Student: The target is a bacterial DUF3253 domain-containing protein: MSKASDAAPDVNIQEREIETRMLELLGQRSPGSSICPSDVARSLASEERAWRALMEPVRSTAESLARRGVVRVTQGTSDVDLSQPVKGPVRIRRGADWPE

The starting binder is a nanobody: QVQLQESGGGLVQAGGSLRLSCAASGNIDSDLIRGWYRQAPGKEREFVAGISGIGVTSYADSVKGRFTISRDNAKNTVYLQMNSLKPEDTAVYYCAVAEDDWWQYGGDVEYWGQGTQVTVSS

A model of the two together, with the target as the first chain:
């Protein structure tokens, strides 16, 4: 039985895989660049139904990383808080605590 | 002010090819998704093709294998190469800019071009 809500153990393979890929894709670009959640989802699954199913997990991973300052989630130039209802697309950017 | 200008439309015979271009001017973020939509008479505007800032492409099923989207960041221009054209491809083609292509229905499009007519005769 999984205790994935504790967020400490490696039992959440999907979230860890998403996080790793997100940081990899964003790190391959210049520090001022951004990516979209669908870039991450599509890198993990090629079939449309599969990568669309990853969109909410990707947004959730971005929210978690944003709370830690690792990434920023933005609309235009403004930070948004994905723990709240947010309408429309978002971008993912390096945060102040981005690992070097 | 951001402006998108399409070019390359016209009249072509079935089986022929056209290359559409979309030049962008103004303060457009090169990380954003660039894409093409089309609208045939009496129909809703539909997604055709998109390309993300990192080069990930997507296509509507009806154009896969016939159309190719590409971009030239130095010219701030995106292209749609359309091969093996069919009368069903007749439409006004619109260039678009969006923050994410999760929403392929056009509701998340930030900027639209004015459109260019493509007419494919049998």
């Amino acid at each position: 039985m999984s205790k994935a809500s504790d967020a400490a153990p490696d039992v959440n393979i999907q979230e860890r895989e998403i996080e790793t890929r997100m940081l990899e894709l964003l790190g391959q670009r210049s520090p001022g660049s951004s990516i979209c959640p669908s870039d991450v989802a599509r890198s993990l699954a090629s079939e449309e139904r599969a990568w669309r199913a990853l969109m909410e997990p990707v947004r959730s991973t971005a929210e978690s990383l944003a709370r830690r300052g690792v990434v920023r989630v933005t609309q235009g130039t403004s930070d948004v808080d994905l723990s709240q209802p947010v309408k429309g697309p978002v971008r993912i950017r390096r945060g102040a605590d981005w690992p070097e | 002010q951001v402006q998108l200008q399409e070019s390359g439309g016209g009249l072509v015979q079935a089986g022929g090819s056209l290359r559409l271009s979309c030049a962008a001017s103004g303060n457009i973020d090169s990380d954003l998704i660039r894409g093409w939509y089309r609208q045939a008479p009496g129909k809703e505007r539909e997604f055709v093709a998109g390309i993300s800032g990192i080069g990930v492409t997507s296509y509507a099923d009806s154009v896969k294998g016939r159309f190719t989207i590409s971009r030239d960041n130095a010219k701030n221009t995106v292209y749609l190469q359309m091969n093996s054209l069919k009368p069903e491809d007749t439409a006004v083609y619109y260039c678009a800019v969006a923050e994410d292509d999760w929403w392929q229905y056009g509701g998340d499009v930030e900027y639209w071009g004015q459109g260019t007519q493509v007419t494919v005769s049998s």

How does it sit?

Tutor: All structures and outcomes here are computed, not measured. Numbering is sequential along each chain, not by an antibody scheme.

In the binder's CDR1 loop, Asp31 forms a salt bridge with target Arg29. In CDR2, Ser52 and Ser58 hydrogen-bond to target Asp39 and Arg42 respectively, with Ile54 and Val56 packing alongside. CDR3 extends across target Ser38, Arg42, Arg52, Met55, Pro89 and Arg91. This is our working design until a variant beats it.

Student: What do Ser52 to Asn, Ser58 to Gly and Gln104 to Asp do to binding?

Tutor: Predicted binding becomes much weaker. The original side chains hydrogen-bond to target Asp39, Arg42 and Arg52, and the variant has no reliable placement. Disrupting those bonds may be responsible, but no one mutation can be blamed.

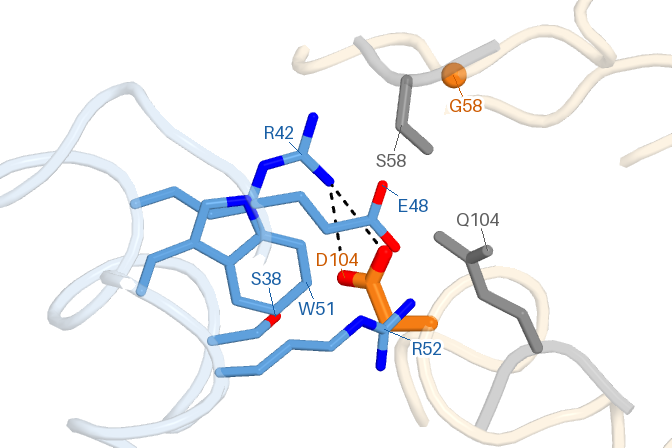
Gln104 to Asp and Ser58 to Gly near target Arg42 and Arg52, with old side chains gray, new ones orange and target residues blue. Each close-up shows one of several predicted models, with close polar atoms joined by dashes; the text follows the consensus of the predictions, so the two can differ.

Student: After Ile54 to Tyr, how well does it bind?

Tutor: Far less well, the prediction says. Ile54 rests against target Leu25, Arg29 and Asp39. A bulky ring may fit poorly there, though the variant's position is too uncertain to tell.

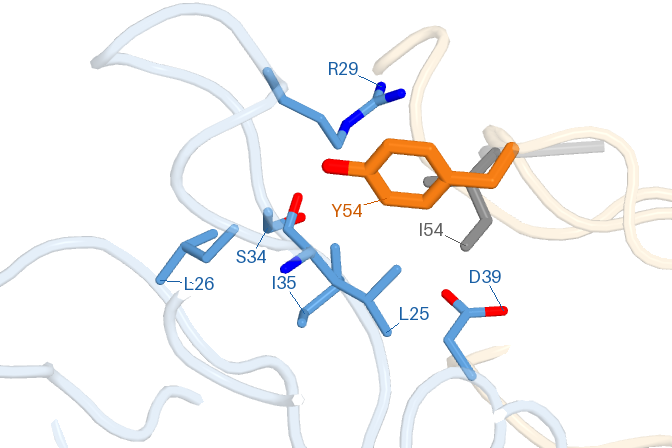
Ile54 to Tyr, overlaid on the earlier pose, near target Leu25, Arg29 and Asp39.

Student: Does Asp108 to Ile weaken or strengthen the grip?

Tutor: It weakens the predicted grip. Both side chains lie against target Pro89, so the contacts don't explain the loss.

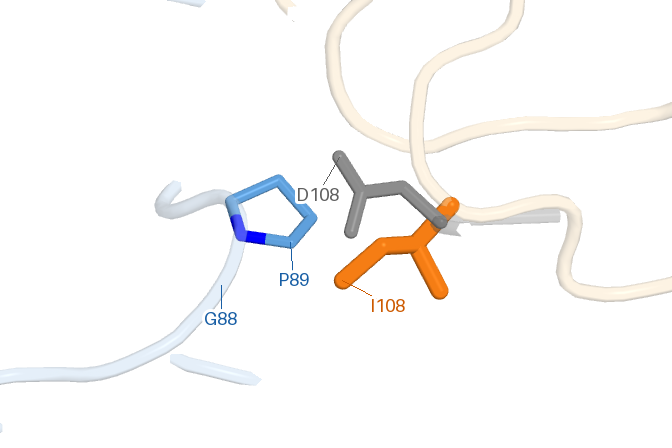
Asp108 to Ile beside target Gly88 and Pro89.

Student: Do Ile54 to Asp, Ser58 to Gly and Trp102 to Gly improve complementarity?

Tutor: No, modelled binding worsens sharply, leaving no dependable pose. Asp would put a negative charge beside target Leu25 and Asp39, while the glycines remove side chains that meet target Arg42 and Met55. Any of these could contribute.

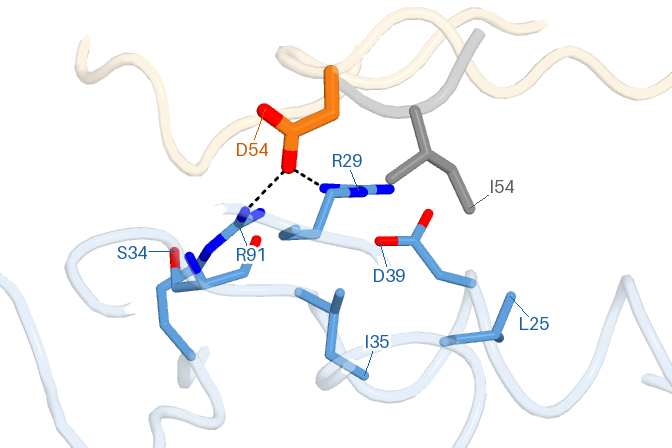
Ile54 to Asp near target Leu25, Arg29 and Asp39.

Student: Any benefit from Gly53 to Tyr?

Tutor: None, it is a severe predicted liability. Gly53 only grazes target Arg29, and the variant cannot be placed with confidence. Perhaps the loop needs glycine's small size or flexibility.

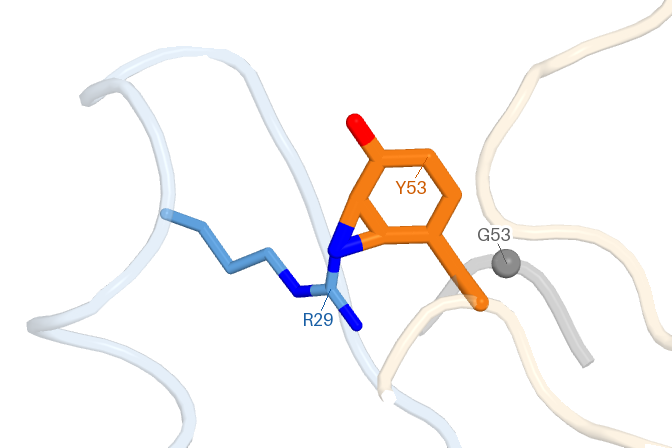
Gly53 to Tyr beside target Arg29.

Student: What follows from Asp31 to Glu, Asp100 to Tyr and Asp101 to Lys?

Tutor: Much weaker predicted binding, with no clear docking. Asp31 and Asp101 pair with target Arg29 and Arg42, and Asp100 hydrogen-bonds to target Ser38. Lysine facing arginine could be repulsive, but this round cannot separate that from the added length and bulk elsewhere.

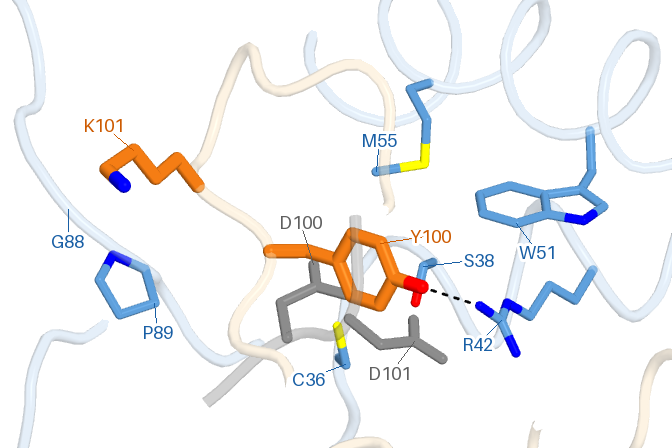
Asp100 to Tyr and Asp101 to Lys near target Ser38, Arg42 and Pro89.

Student: How well does it bind after Val56 to Phe?

Tutor: Better than before, by prediction. Valine touches target Arg42, while phenylalanine also reaches Asp39 and Ser43, probably covering that helix more fully. Phe56 joins the working design.

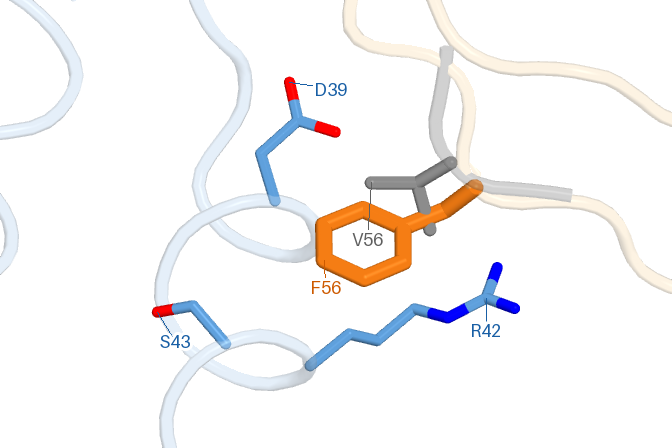
Val56 to Phe beside target Asp39, Arg42 and Ser43.

Student: Do Leu32 to Phe, Ile54 to Leu and Phe56 to Ala tighten or loosen its hold?

Tutor: They greatly loosen the modelled hold, and no trustworthy pose emerges. Alanine removes the ring lying on the target helix, but the other mutations alter side chains touching target Arg91, Arg29 and Asp39, so the cause stays open.

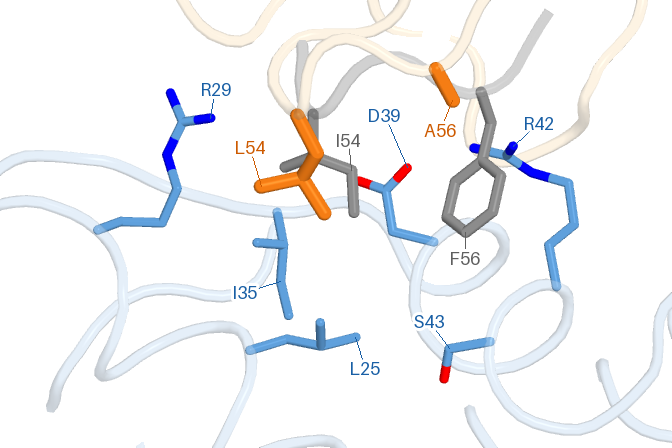
Ile54 to Leu and Phe56 to Ala near target Arg29, Asp39 and Arg42.

Student: Does Trp102 to Phe improve the fit?

Tutor: No, expected binding is about unchanged. Tryptophan leans on target Met55, whereas phenylalanine makes no lasting contact, suggesting that this packing adds little. Trp102 stays in the working design.

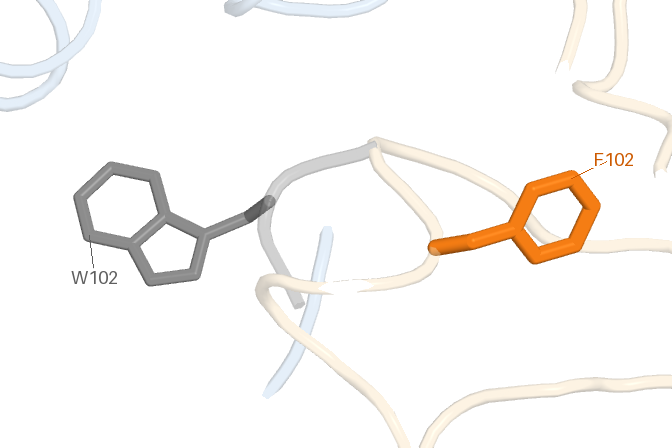
Trp102 to Phe, with the old binder overlaid on the new pose and no target residue close enough to draw.

Student: Any gain from Asp31 to Lys, Gly53 to Glu and Ser58 to Gln?

Tutor: None, predicted binding falls steeply and the pose becomes uncertain. Plausibly, lysine repels target Arg29, glutamate crowds the space beside it, or glutamine is too long to copy serine's bond to target Arg42.

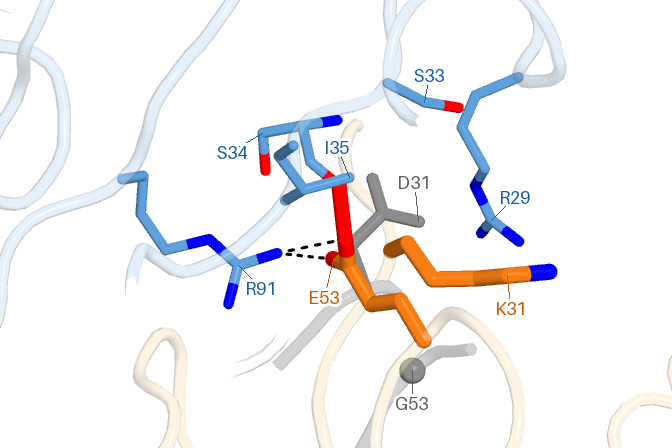
Asp31 to Lys and Gly53 to Glu near target Arg29, Ser34 and Arg91.

Student: What effect does Asp101 to Gln have?

Tutor: Essentially none on computed binding. The salt bridge to target Arg42 becomes a hydrogen bond, so a neutral polar partner seems sufficient. The working design keeps Asp101.

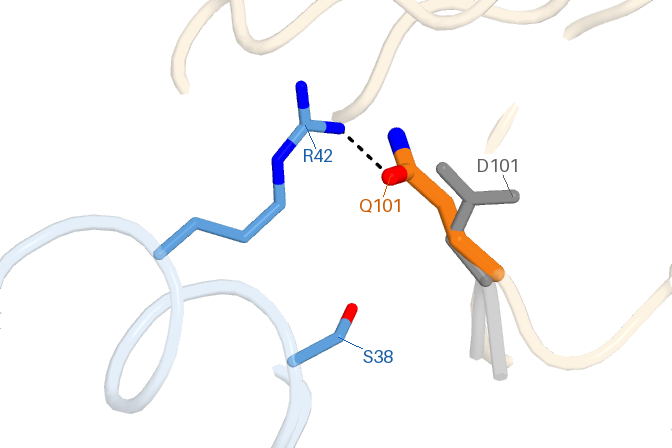
Asp101 to Gln beside target Ser38 and Arg42.

Student: After Trp102 to Phe, Gly106 to Val and Gly107 to Ser, how does it bind?

Tutor: It is predicted to bind better, and all three carry forward. Here Phe102 touches target Met55 as tryptophan does, while binder positions 106 and 107 make no persistent contact before or after. Replacing glycines might stiffen CDR3, but those mutations are not tested alone.

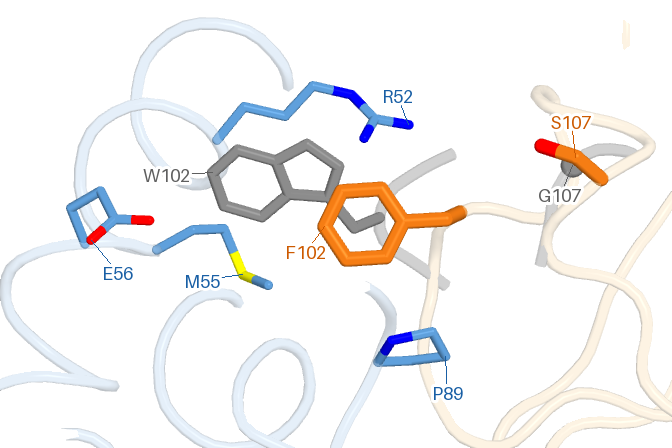
Trp102 to Phe and Gly107 to Ser near target Arg52, Met55 and Pro89.

Student: Does Phe56 to Ala alone weaken or strengthen the grip?

Tutor: It weakens the predicted grip drastically, with no convincing placement left. A methyl group presumably cannot replace the ring spanning target Asp39, Arg42 and Ser43. That fits phenylalanine's advantage over valine.

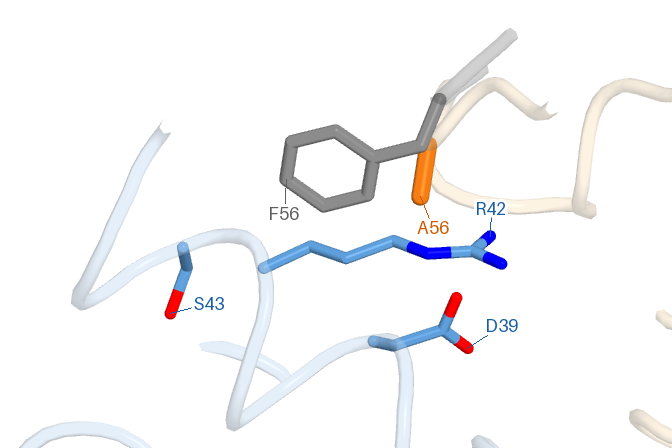
Phe56 to Ala beside target Asp39, Arg42 and Ser43.

Student: Does binder Asp29 to Glu improve complementarity?

Tutor: No, computed binding is far worse. Aspartate just brushes target Ser34 and Arg93, while glutamate forms a salt bridge with Arg93. Binder Asp31 also gains a hydrogen bond to target Ser34, but binder Asp100 loses its bond to target Ser38. The local gain may come at the expense of the wider fit.

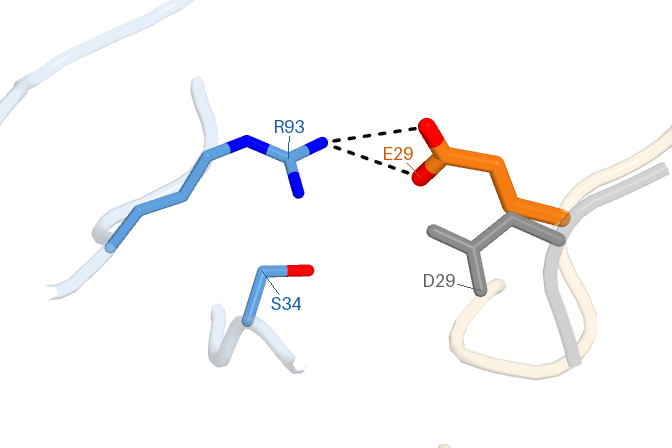
Asp29 to Glu beside target Ser34 and Arg93.

Student: Any benefit from binder Ser52 to Val?

Tutor: None, it carries a heavy predicted cost and leaves the pose unresolved. Serine's hydroxyl bonds to target Asp39. Valine's branched hydrocarbon cannot, which likely leaves that acid less well partnered.

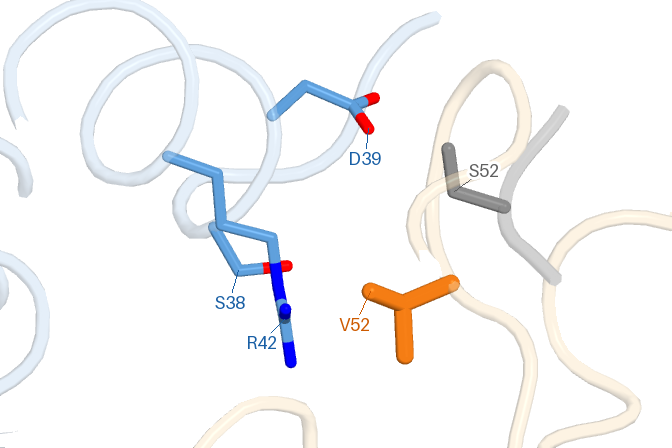
Ser52 to Val near target Ser38, Asp39 and Arg42.

Student: What does Glu110 to Leu do to binding?

Tutor: Predicted binding becomes stronger, so Leu110 enters the working design. Neither residue consistently touches the target, so the contacts offer no explanation.

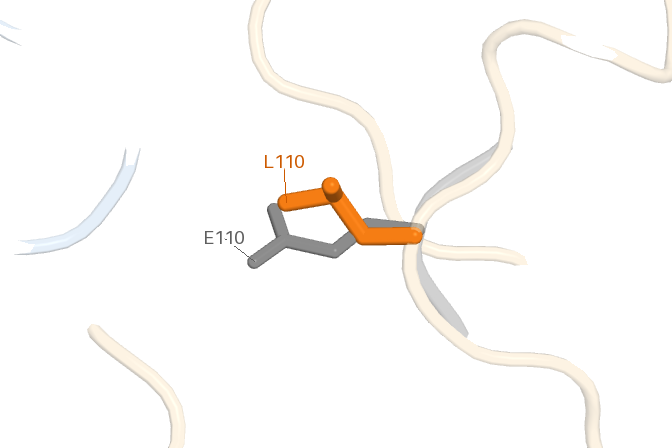
Glu110 to Leu, with no target residue close enough to draw.

Student: How well does this working design bind after Ile54 to Tyr?

Tutor: Less well, by prediction, though this time there is a pose to read. Tyrosine keeps isoleucine's partners, adds target Ile35 and hydrogen-bonds to the backbone of target Leu25. Binder Phe102 gains contacts with target Trp51, Arg52 and Met55. However, binder Ile33 leaves target Cys36, and binder Asp101 loses a salt bridge to target Arg52. The ring may be awkward to accommodate despite its added contacts.

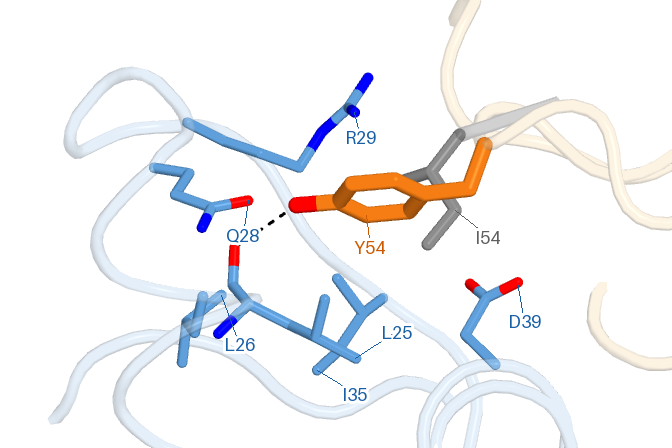
Ile54 to Tyr near target Leu25, Arg29, Ile35 and Asp39.

Student: Do Asp29 to Pro, Asp100 to Pro and Asp108 to Arg tighten or loosen the hold?

Tutor: They loosen the computed hold severely, with no credible docking. In the working design, Asp29 now pairs with target Arg93, Asp100 bonds to target Ser38, and Asp108 meets target Pro89. Removing acids near an arginine-rich surface could hurt, as could prolines distorting the loops.

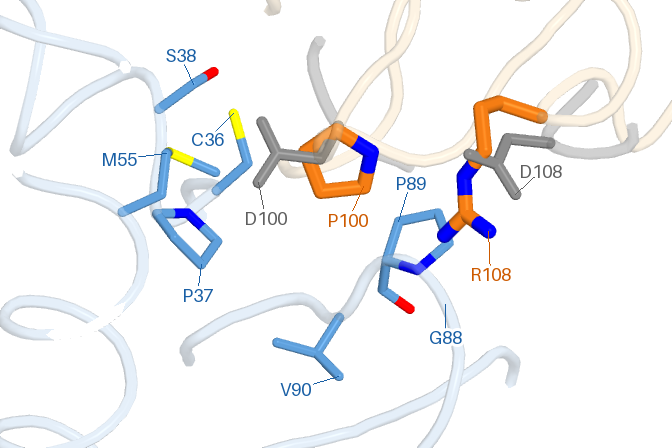
Asp100 to Pro and Asp108 to Arg, overlaid on the earlier pose, near target Cys36, Ser38 and Pro89.

Student: Does Ile54 to Leu alone improve the fit?

Tutor: No, predicted binding is about the same, so Ile54 stays. Leucine likewise meets target Leu25, Arg29 and Asp39. The contact shifts at binder Ile33, Asp101 and Phe102 match those with tyrosine, so those shifts alone are unlikely to explain tyrosine's penalty.

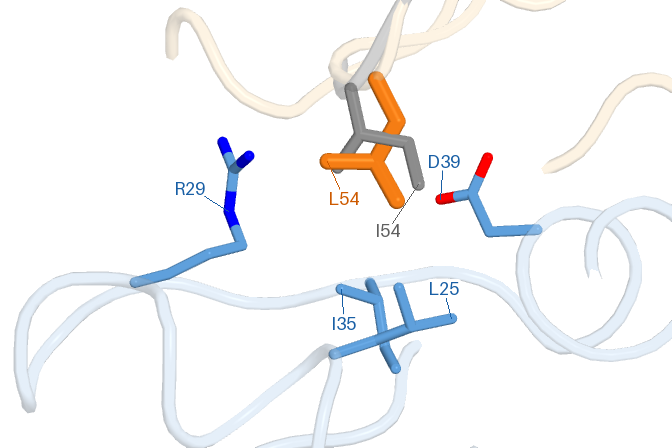
Ile54 to Leu near target Leu25, Arg29 and Asp39.

Student: Which design comes out best overall?

Tutor: The one carrying Val56 to Phe, Trp102 to Phe, Gly106 to Val, Gly107 to Ser and Glu110 to Leu. It has a confidently modelled interface and is predicted to bind far better than the start: QVQLQESGGGLVQAGGSLRLSCAASGNIDSDLIRGWYRQAPGKEREFVAGISGIGFTSYADSVKGRFTISRDNAKNTVYLQMNSLKPEDTAVYYCAVAEDDFWQYVSDVLYWGQGTQVTVSS

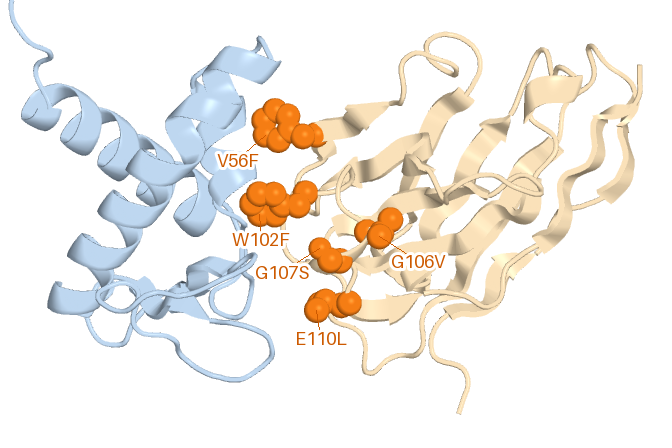
The final complex, with the target pale blue, the binder pale orange and side chains that differ from the start as orange spheres.

Student: What does this target want from a binder?

Tutor: The predictions favor acidic and polar partners for its arginines: binder Asp29 for target Arg93, Asp31 for Arg29, Ser58 and Asp101 for Arg42, and Gln104 for Arg52. Glutamine also serves at 101. Binder Leu32 and Glu99 meet target Arg91, and binder Asp100 bonds to target Ser38, though many of these positions are never tested alone.

In CDR2, they favor serine's hydroxyl at 52, glycine at 53, aliphatic isoleucine or leucine at 54, and phenylalanine's broad ring at 56. In CDR3, they favor Phe102, Val106 and Ser107 as a set, plus Leu110, for reasons the contacts leave unclear.

They argue against lengthening binder Asp29 to glutamate, putting valine at 52 or isoleucine at 108, placing tyrosine at 53 or 54, and shrinking Phe56.